The binder covered a largely helical surface of an HPt domain-containing protein from Planctomycetota. Acidic side chains lined one stretch of this surface, followed by a small hydrophobic patch, a pair of lysines and a loop bearing a phenylalanine.

The target sequence was: MNAKSDMSKLSSEQRQRFASAIERVGDDEDILIVLAEMASEDAPVLMKKLEGEISNGFFDAAAQTAHALKGLLSTFETGEPVEGLQSLIDSARQGDEKETTQLFNSLKPELLNLVDLVSQLP

The starting antibody Fv was: VH: QVQLVQSGAEVKKPGASVKVSCKASGYNVTLYPMEWVRQAPRQGLEWMGEIDFNDGDTRLNQKFKDRVTMTRDTSTSTVYMELSSLRSEDTAVYYCARSSYFLPMPYWGQGTLVTVSS VL: DIVMTQTPLSLSVTPGQPASISCRSSQSLLSDGGYNGLYWYLHKPGQPPQLLIYEGYMRQSGVPDRFSGSGSGTDFTLKISRVEAEDVGVYYCMQTFDDLYTFGGGTKVEIK

Folding the sequences together gives this model.
Amino acid sequence: MNAKSDMSKLSSEQRQRFASAIERVGDDEDILIVLAEMASEDAPVLMKKLEGEISNGFFDAAAQTAHALKGLLSTFETGEPVEGLQSLIDSARQGDEKETTQLFNSLKPELLNLVDLVSQLP
Amino acid sequence: QVQLVQSGAEVKKPGASVKVSCKASGYNVTLYPMEWVRQAPRQGLEWMGEIDFNDGDTRLNQKFKDRVTMTRDTSTSTVYMELSSLRSEDTAVYYCARSSYFLPMPYWGQGTLVTVSS
Amino acid sequence: DIVMTQTPLSLSVTPGQPASISCRSSQSLLSDGGYNGLYWYLHKPGQPPQLLIYEGYMRQSGVPDRFSGSGSGTDFTLKISRVEAEDVGVYYCMQTFDDLYTFGGGTKVEIK
Repeated sequence: MNAKSDMSKLSSEQRQRFASAIERVGDDEDILIVLAEMASEDAPVLMKKLEGEISNGFFDAAAQTAHALKGLLSTFETGEPVEGLQSLIDSARQGDEKETTQLFNSLKPELLNLVDLVSQLP
Repeated sequence: QVQLVQSGAEVKKPGASVKVSCKASGYNVTLYPMEWVRQAPRQGLEWMGEIDFNDGDTRLNQKFKDRVTMTRDTSTSTVYMELSSLRSEDTAVYYCARSSYFLPMPYWGQGTLVTVSS
Repeated sequence: DIVMTQTPLSLSVTPGQPASISCRSSQSLLSDGGYNGLYWYLHKPGQPPQLLIYEGYMRQSGVPDRFSGSGSGTDFTLKISRVEAEDVGVYYCMQTFDDLYTFGGGTKVEIK
């Protein structure tokens, strides 16, 4: 056990789940916690906004919202479901209603789970 | 939970200044700007301006630009709104409210009554 | 400057009946992305204002589904499908389109 681990505000499970994210912020857990505070407030809003935009056929707006959501969550996860947001962005920019809706519906449960995990960070 | 706690009620004479404080807790204050909104008796809500906690930059309603000063103290998580050259028309409840980047003013302080009378 | 006009100035509603509040802006609030910089707030007696609806139609967390927003561009409507005693207060629309926050004049809702 090193002195850095002894002073950690994250649980062992959290450090394991977000090990790559911690590395990306230079092993500075306080930076990750600050970014998690922003994401935990803003990601649920962006999720609702994205869903409404897709449902109402506002696909240019949906692409912008998905891009913002991807940027916000990329700190915490670079794979799925965050990687899948790029496919959603591309589909929305093309105005493909069916594909965009299908992509969002498949991503939504995983995105909500990721947001929940991020919101549990101290 | 996000909490915004404002300073107590004030009574002032015309020509004086008032400085209302708003102490934020439950979040990192450098992440989000703070708004000031007032409501005069029998009037609607009126936005006065916004301060960015991080750099102190402000965005002000032109109506108040020459009389309002907004400042912040990051060490105490507190913003201040100072309104100078008070008039009786400035009698109002003054609210601080915290915006987020995607939602204007989802969180509000309890309000501070400022009464301007001779 | 963008001017926000609300009608009616007041409503007296029998509990359980619907209510409808109109908000009109002097300019379109529709962004390039297809959403509107229009928001609804409720100012209940003795409480600070609370956000109800964002971007013209999205309900804020914790807001009952009897509240709905609609409209686009310059004409917006807030509807309460069944008014309850707890809905008493002054309703304000607010725009953010021009990076200034402009409230409408308010609509007072009372129970008969």

Heavy-chain and light-chain residues are marked HC and LC, and numbering is sequential along each chain. Each mutant was made from the running best and compared with it. All structures and binding effects came from computation rather than measurement.

HC Y32->V, in CDR-H1, was predicted to impair binding. The tyrosine had rested against target E41, and a short, branched valine may have been unable to reach as far. The mutant could not be placed on the target with confidence, and the starting design remained the running best.

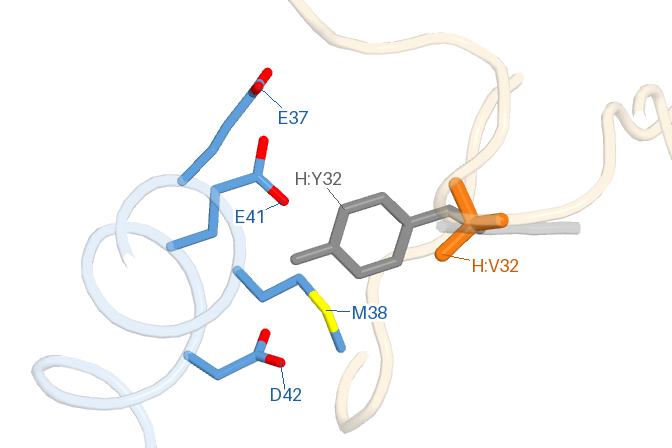
HC Y32->V is shown with target E37, M38, E41 and D42, with the old side chain gray, the new one orange and the target residues blue. The close-ups each come from a single predicted structure, whose polar contacts are dashed; the description keeps to bonds found in a majority of the models.

Three CDR-H3 substitutions, HC F102->Y, HC L103->V and HC Y107->L, were together inferior by the score. The phenylalanine had lain against target D42 and L46 and the leucine against target V45, while the tyrosine had grazed target E41. No reliable complex emerged, and the loss could not be assigned to any one substitution.

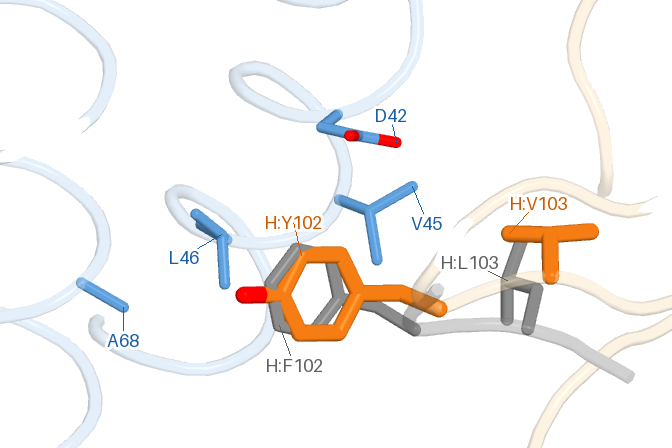
HC F102->Y and HC L103->V are shown with target D42, V45, L46 and A68.

LC G33->F, in CDR-L1, was predicted to improve binding. Glycine had only brushed target F58, D60, A61 and Q64. Phenylalanine settled against target Q64, and its backbone formed a hydrogen bond with that of target A61. The ring probably supplied packing surface that glycine lacked and may have steadied the loop. This mutant became the running best.

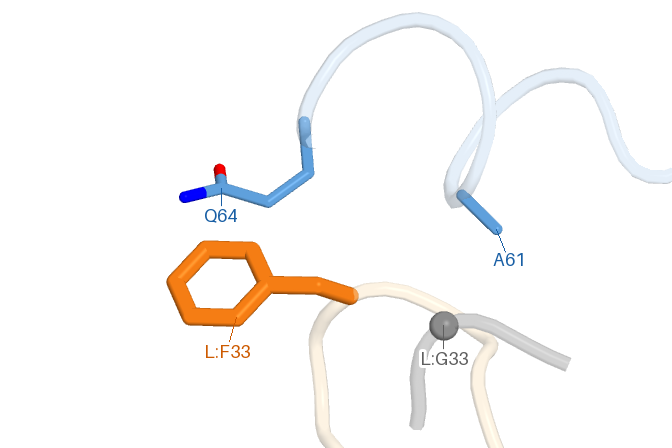
LC G33->F is shown with target A61 and Q64.

In CDR-H3, HC L103->N was expected to hurt considerably. Leucine had made a nonpolar contact with target V45, whereas the mutant had no dependable placement. Asparagine is similar in size but polar, and a valine could offer its amide no side-chain hydrogen bond in exchange for lost water, which may explain the cost.

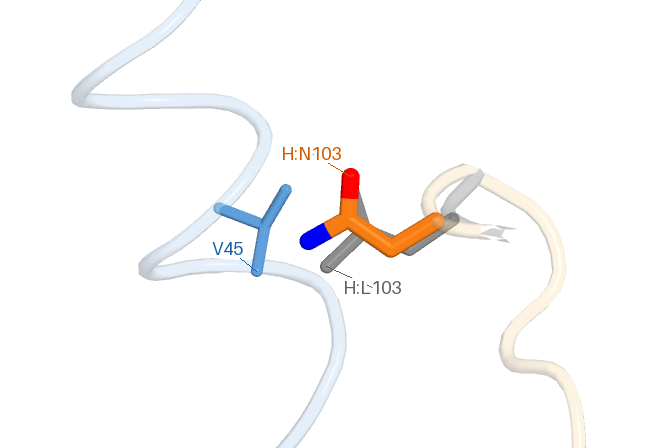
HC L103->N is shown beside target V45.

HC Y107->N, further along the same loop, was predicted to be highly damaging. The tyrosine's marginal contact with target E41 did not explain so large an effect, and the new complex was too uncertain to interpret. The ring may have supported the conformation of CDR-H3 itself.

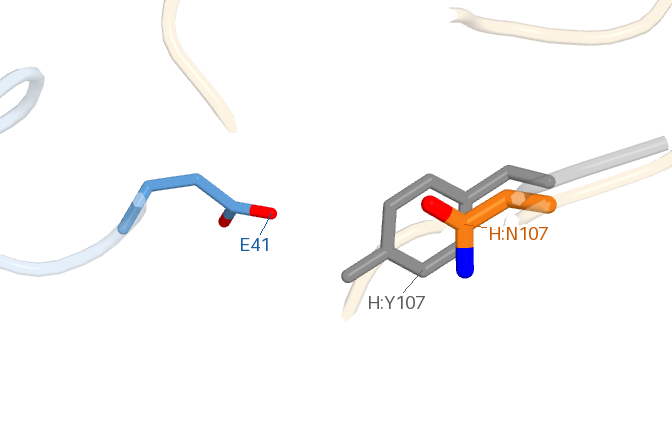
HC Y107->N is shown beside target E41.

A mutant combining HC N28->I in CDR-H1, HC F102->I in CDR-H3 and LC Y57->E in CDR-L2 was far inferior by the score. The asparagine had made a backbone hydrogen bond to target E37, the phenylalanine had covered target D42 and L46, and the tyrosine had leaned on target F58. Removing two aromatic rings was a plausible cause, but the substitutions were not separated and their new contacts were unresolved.

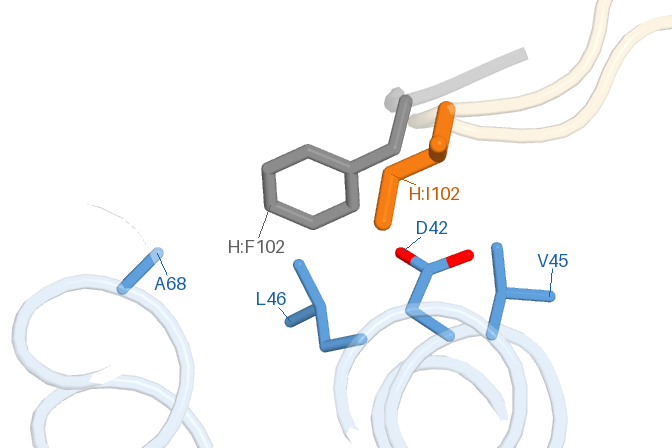
HC F102->I is shown with target D42, V45, L46 and A68.

HC Y107->R was predicted to impair binding severely. Arginine might in principle have paired with target E41, which the tyrosine had scarcely reached, but no trustworthy structure supported such a pairing. Together with the asparagine result, this suggested that the position needed its aromatic ring more than a polar or charged group.

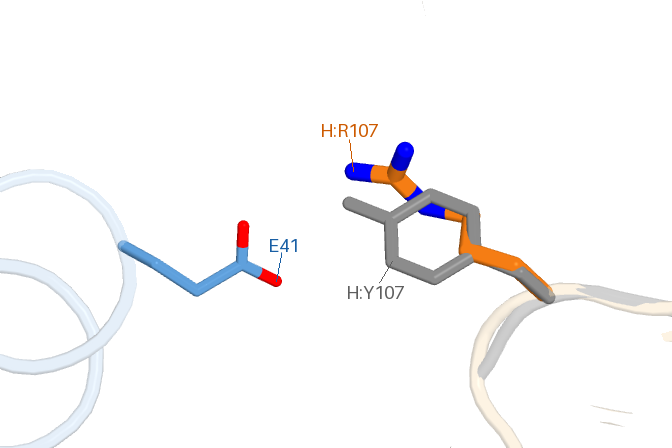
HC Y107->R is shown beside target E41.

Together, HC Y32->K in CDR-H1, LC G34->V in CDR-L1 and LC M58->Q in CDR-L2 were expected to hurt badly. The tyrosine had met target E41, the glycine had skimmed target A61, and the methionine had stretched along target K48, K49 and G52. Lost packing or crowding at the former glycine could have contributed, although the mutant's position on the target was uncertain.

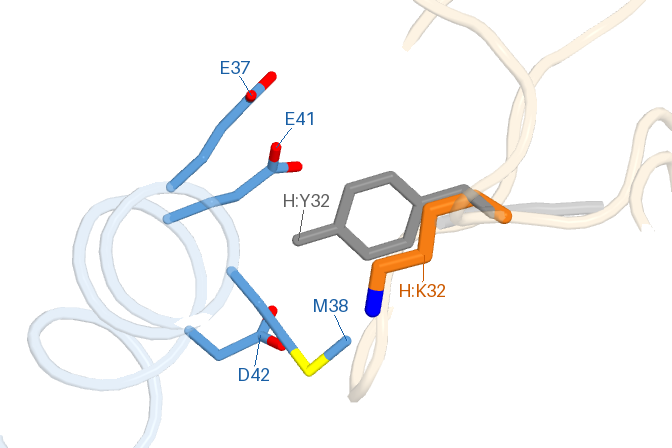
HC Y32->K is laid onto the earlier design's pose, with target E37, M38, E41 and D42.

HC L31->F in CDR-H1, made with LC F33->T and LC Y57->R, was predicted to be very damaging. The leucine had fitted against target E37 and M38, the phenylalanine had engaged target A61 and Q64, and the tyrosine had touched target F58. With three separate parts of the interface altered and no credible complex, the cause could not be localized.

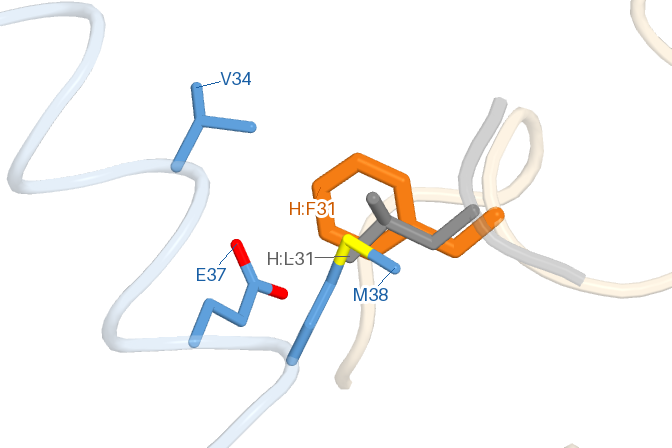
HC L31->F is shown with target V34, E37 and M38.

HC Y101->N, in CDR-H3, was far superior by the score. Tyrosine had hardly touched target D42, whereas asparagine both packed against it and formed a hydrogen bond to it. A compact amide apparently placed a donor at a distance that suited the carboxylate. Elsewhere, the framework residue LC Y54 gained contact with target K49. The substitution joined LC F33 in the running best.

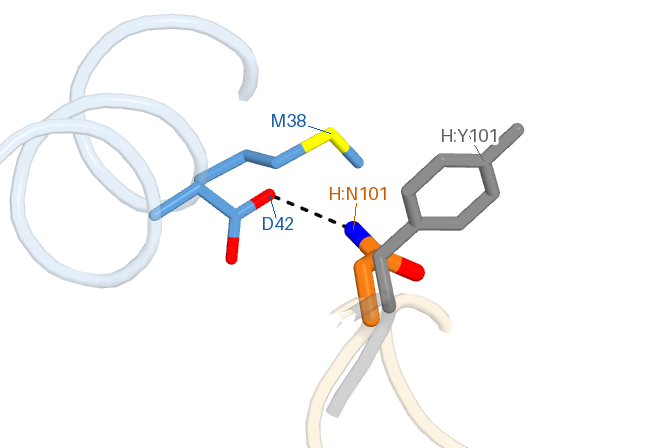
HC Y101->N is shown with target M38 and D42.

Combining HC S100->D in CDR-H3 with LC Y57->D and LC S61->W in CDR-L2 was predicted to impair binding greatly. HC S100 had formed a hydrogen bond to target E41, LC Y57 had rested on target F58, and LC S61 had just reached target K48. The new arrangement could not be established. An aspartate facing target E41 would probably have been repelled, though the lost ring or the bulky tryptophan could also have mattered.

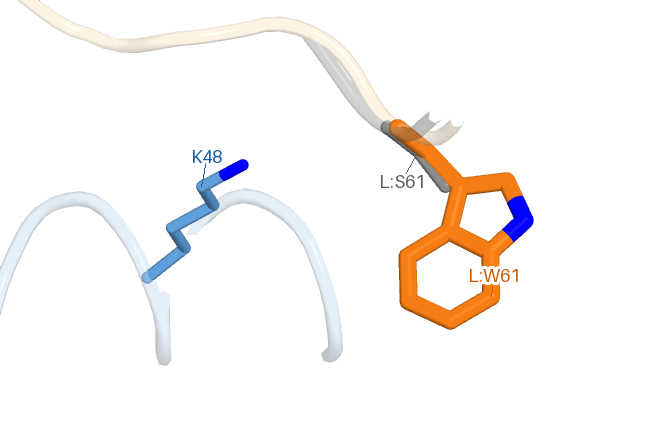
LC S61->W is laid onto the earlier design's pose, beside target K48.

HC N101->A was inferior by the score. Alanine lost the hydrogen bond and the packing with target D42, retaining only a faint contact. Since both tyrosine and alanine fared worse than asparagine, the advantage at this position seemed to come from the amide, beyond any relief of bulk.

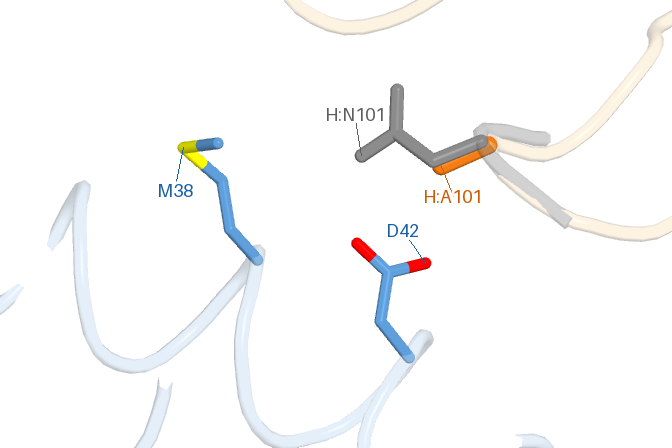
HC N101->A is shown with target M38 and D42.

In CDR-H1, HC L31->Q was expected to hurt substantially. Glutamine kept the leucine's contact with target M38 but lost that with target E37, and neighboring HC Y32 no longer packed against target E41. The branched, nonpolar leucine may therefore have helped seat this whole segment against the helix.

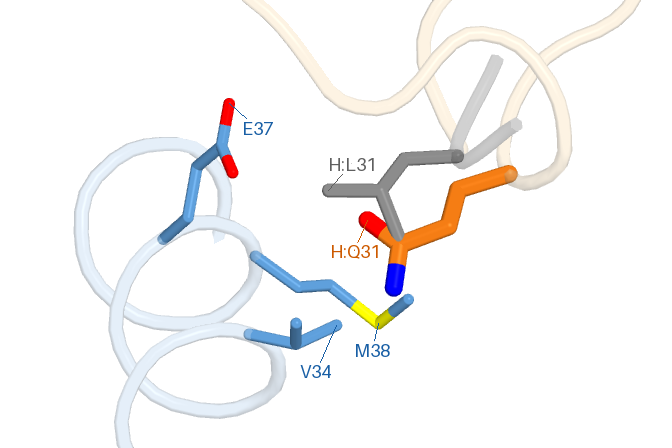
HC L31->Q is shown with target V34, E37 and M38.

HC F102->R was predicted to be strongly damaging. Where phenylalanine had covered target D42 and L46, arginine lay against target V45 and L46 and made no salt bridge. LC Y54 and LC M58 also lost their packing with target K49, the methionine shifting to target K48. A flexible, charged chain appeared to be a poor replacement for a flat ring, even near an acidic residue.

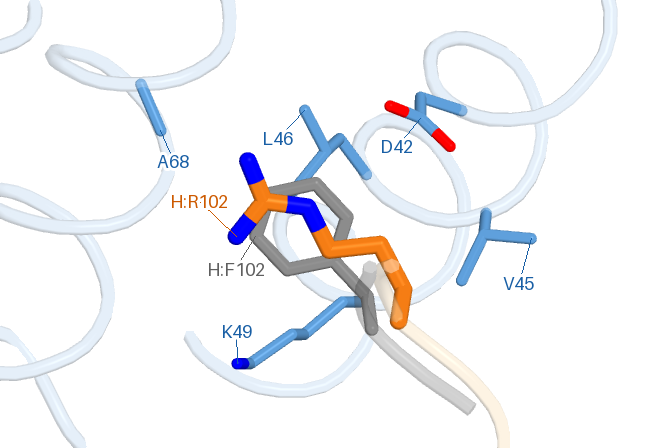
HC F102->R is shown with target D42, V45, L46, K49 and A68.

HC N28->T and HC F102->Y, together with LC Y35->T in CDR-L1, were predicted to be advantageous. HC T28 kept the backbone hydrogen bond to target E37 and added another, presumably through its hydroxyl. HC Y102 preserved the ring's contacts with target D42 and L46. LC T35 lightly touched target E53 and A61, where tyrosine had made no steady contact, and HC L31 gained packing with target V34. The added hydrogen bond may have helped, but no substitution was tested alone. All three entered the running best.

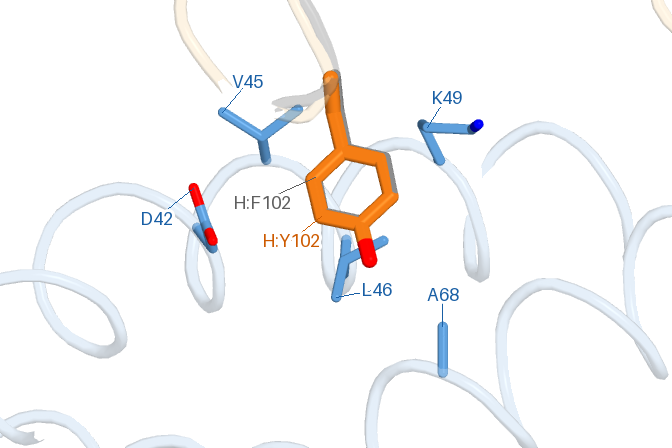
HC F102->Y is shown with target D42, V45, L46, K49 and A68.

This mutant was the best overall and was far superior to the start by the score. It carried HC N28->T, HC Y101->N, HC F102->Y, LC G33->F and LC Y35->T, and its interface was predicted with confidence.

Its sequence was: VH: QVQLVQSGAEVKKPGASVKVSCKASGYTVTLYPMEWVRQAPRQGLEWMGEIDFNDGDTRLNQKFKDRVTMTRDTSTSTVYMELSSLRSEDTAVYYCARSSNYLPMPYWGQGTLVTVSS VL: DIVMTQTPLSLSVTPGQPASISCRSSQSLLSDFGTNGLYWYLHKPGQPPQLLIYEGYMRQSGVPDRFSGSGSGTDFTLKISRVEAEDVGVYYCMQTFDDLYTFGGGTKVEIK

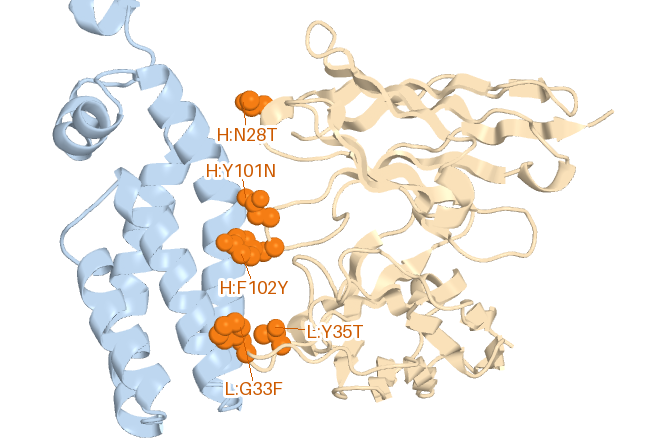
The final complex is shown with the target pale blue, the binder pale orange and the side chains that differ from the start as orange spheres.

Along the target's acidic stretch, the predictions favored compact hydrogen-bond donors: most clearly HC N101 at target D42, with HC T28 at target E37 and HC S100 at target E41, which also formed a salt bridge with HC R98. At nonpolar surfaces they favored leucines, HC L31 over target V34 and M38 and HC L103 over target V45, and an aromatic ring at HC position 102 against target D42 and L46. On the light chain they favored LC F33 at target A61 and Q64. The best design also retained LC Y57 against target F58, and both LC M58 and the salt-bridging LC E55 at target K49, although these were never varied alone.

The predictions disfavored polar replacements for the two leucines, arginine at HC position 102, and loss of the tyrosines at HC positions 32 and 107, even though the latter made little contact with the target. Acidic substitutions at HC S100 and LC Y57 appeared only in much inferior combinations and were therefore suspect, without being individually shown to hurt.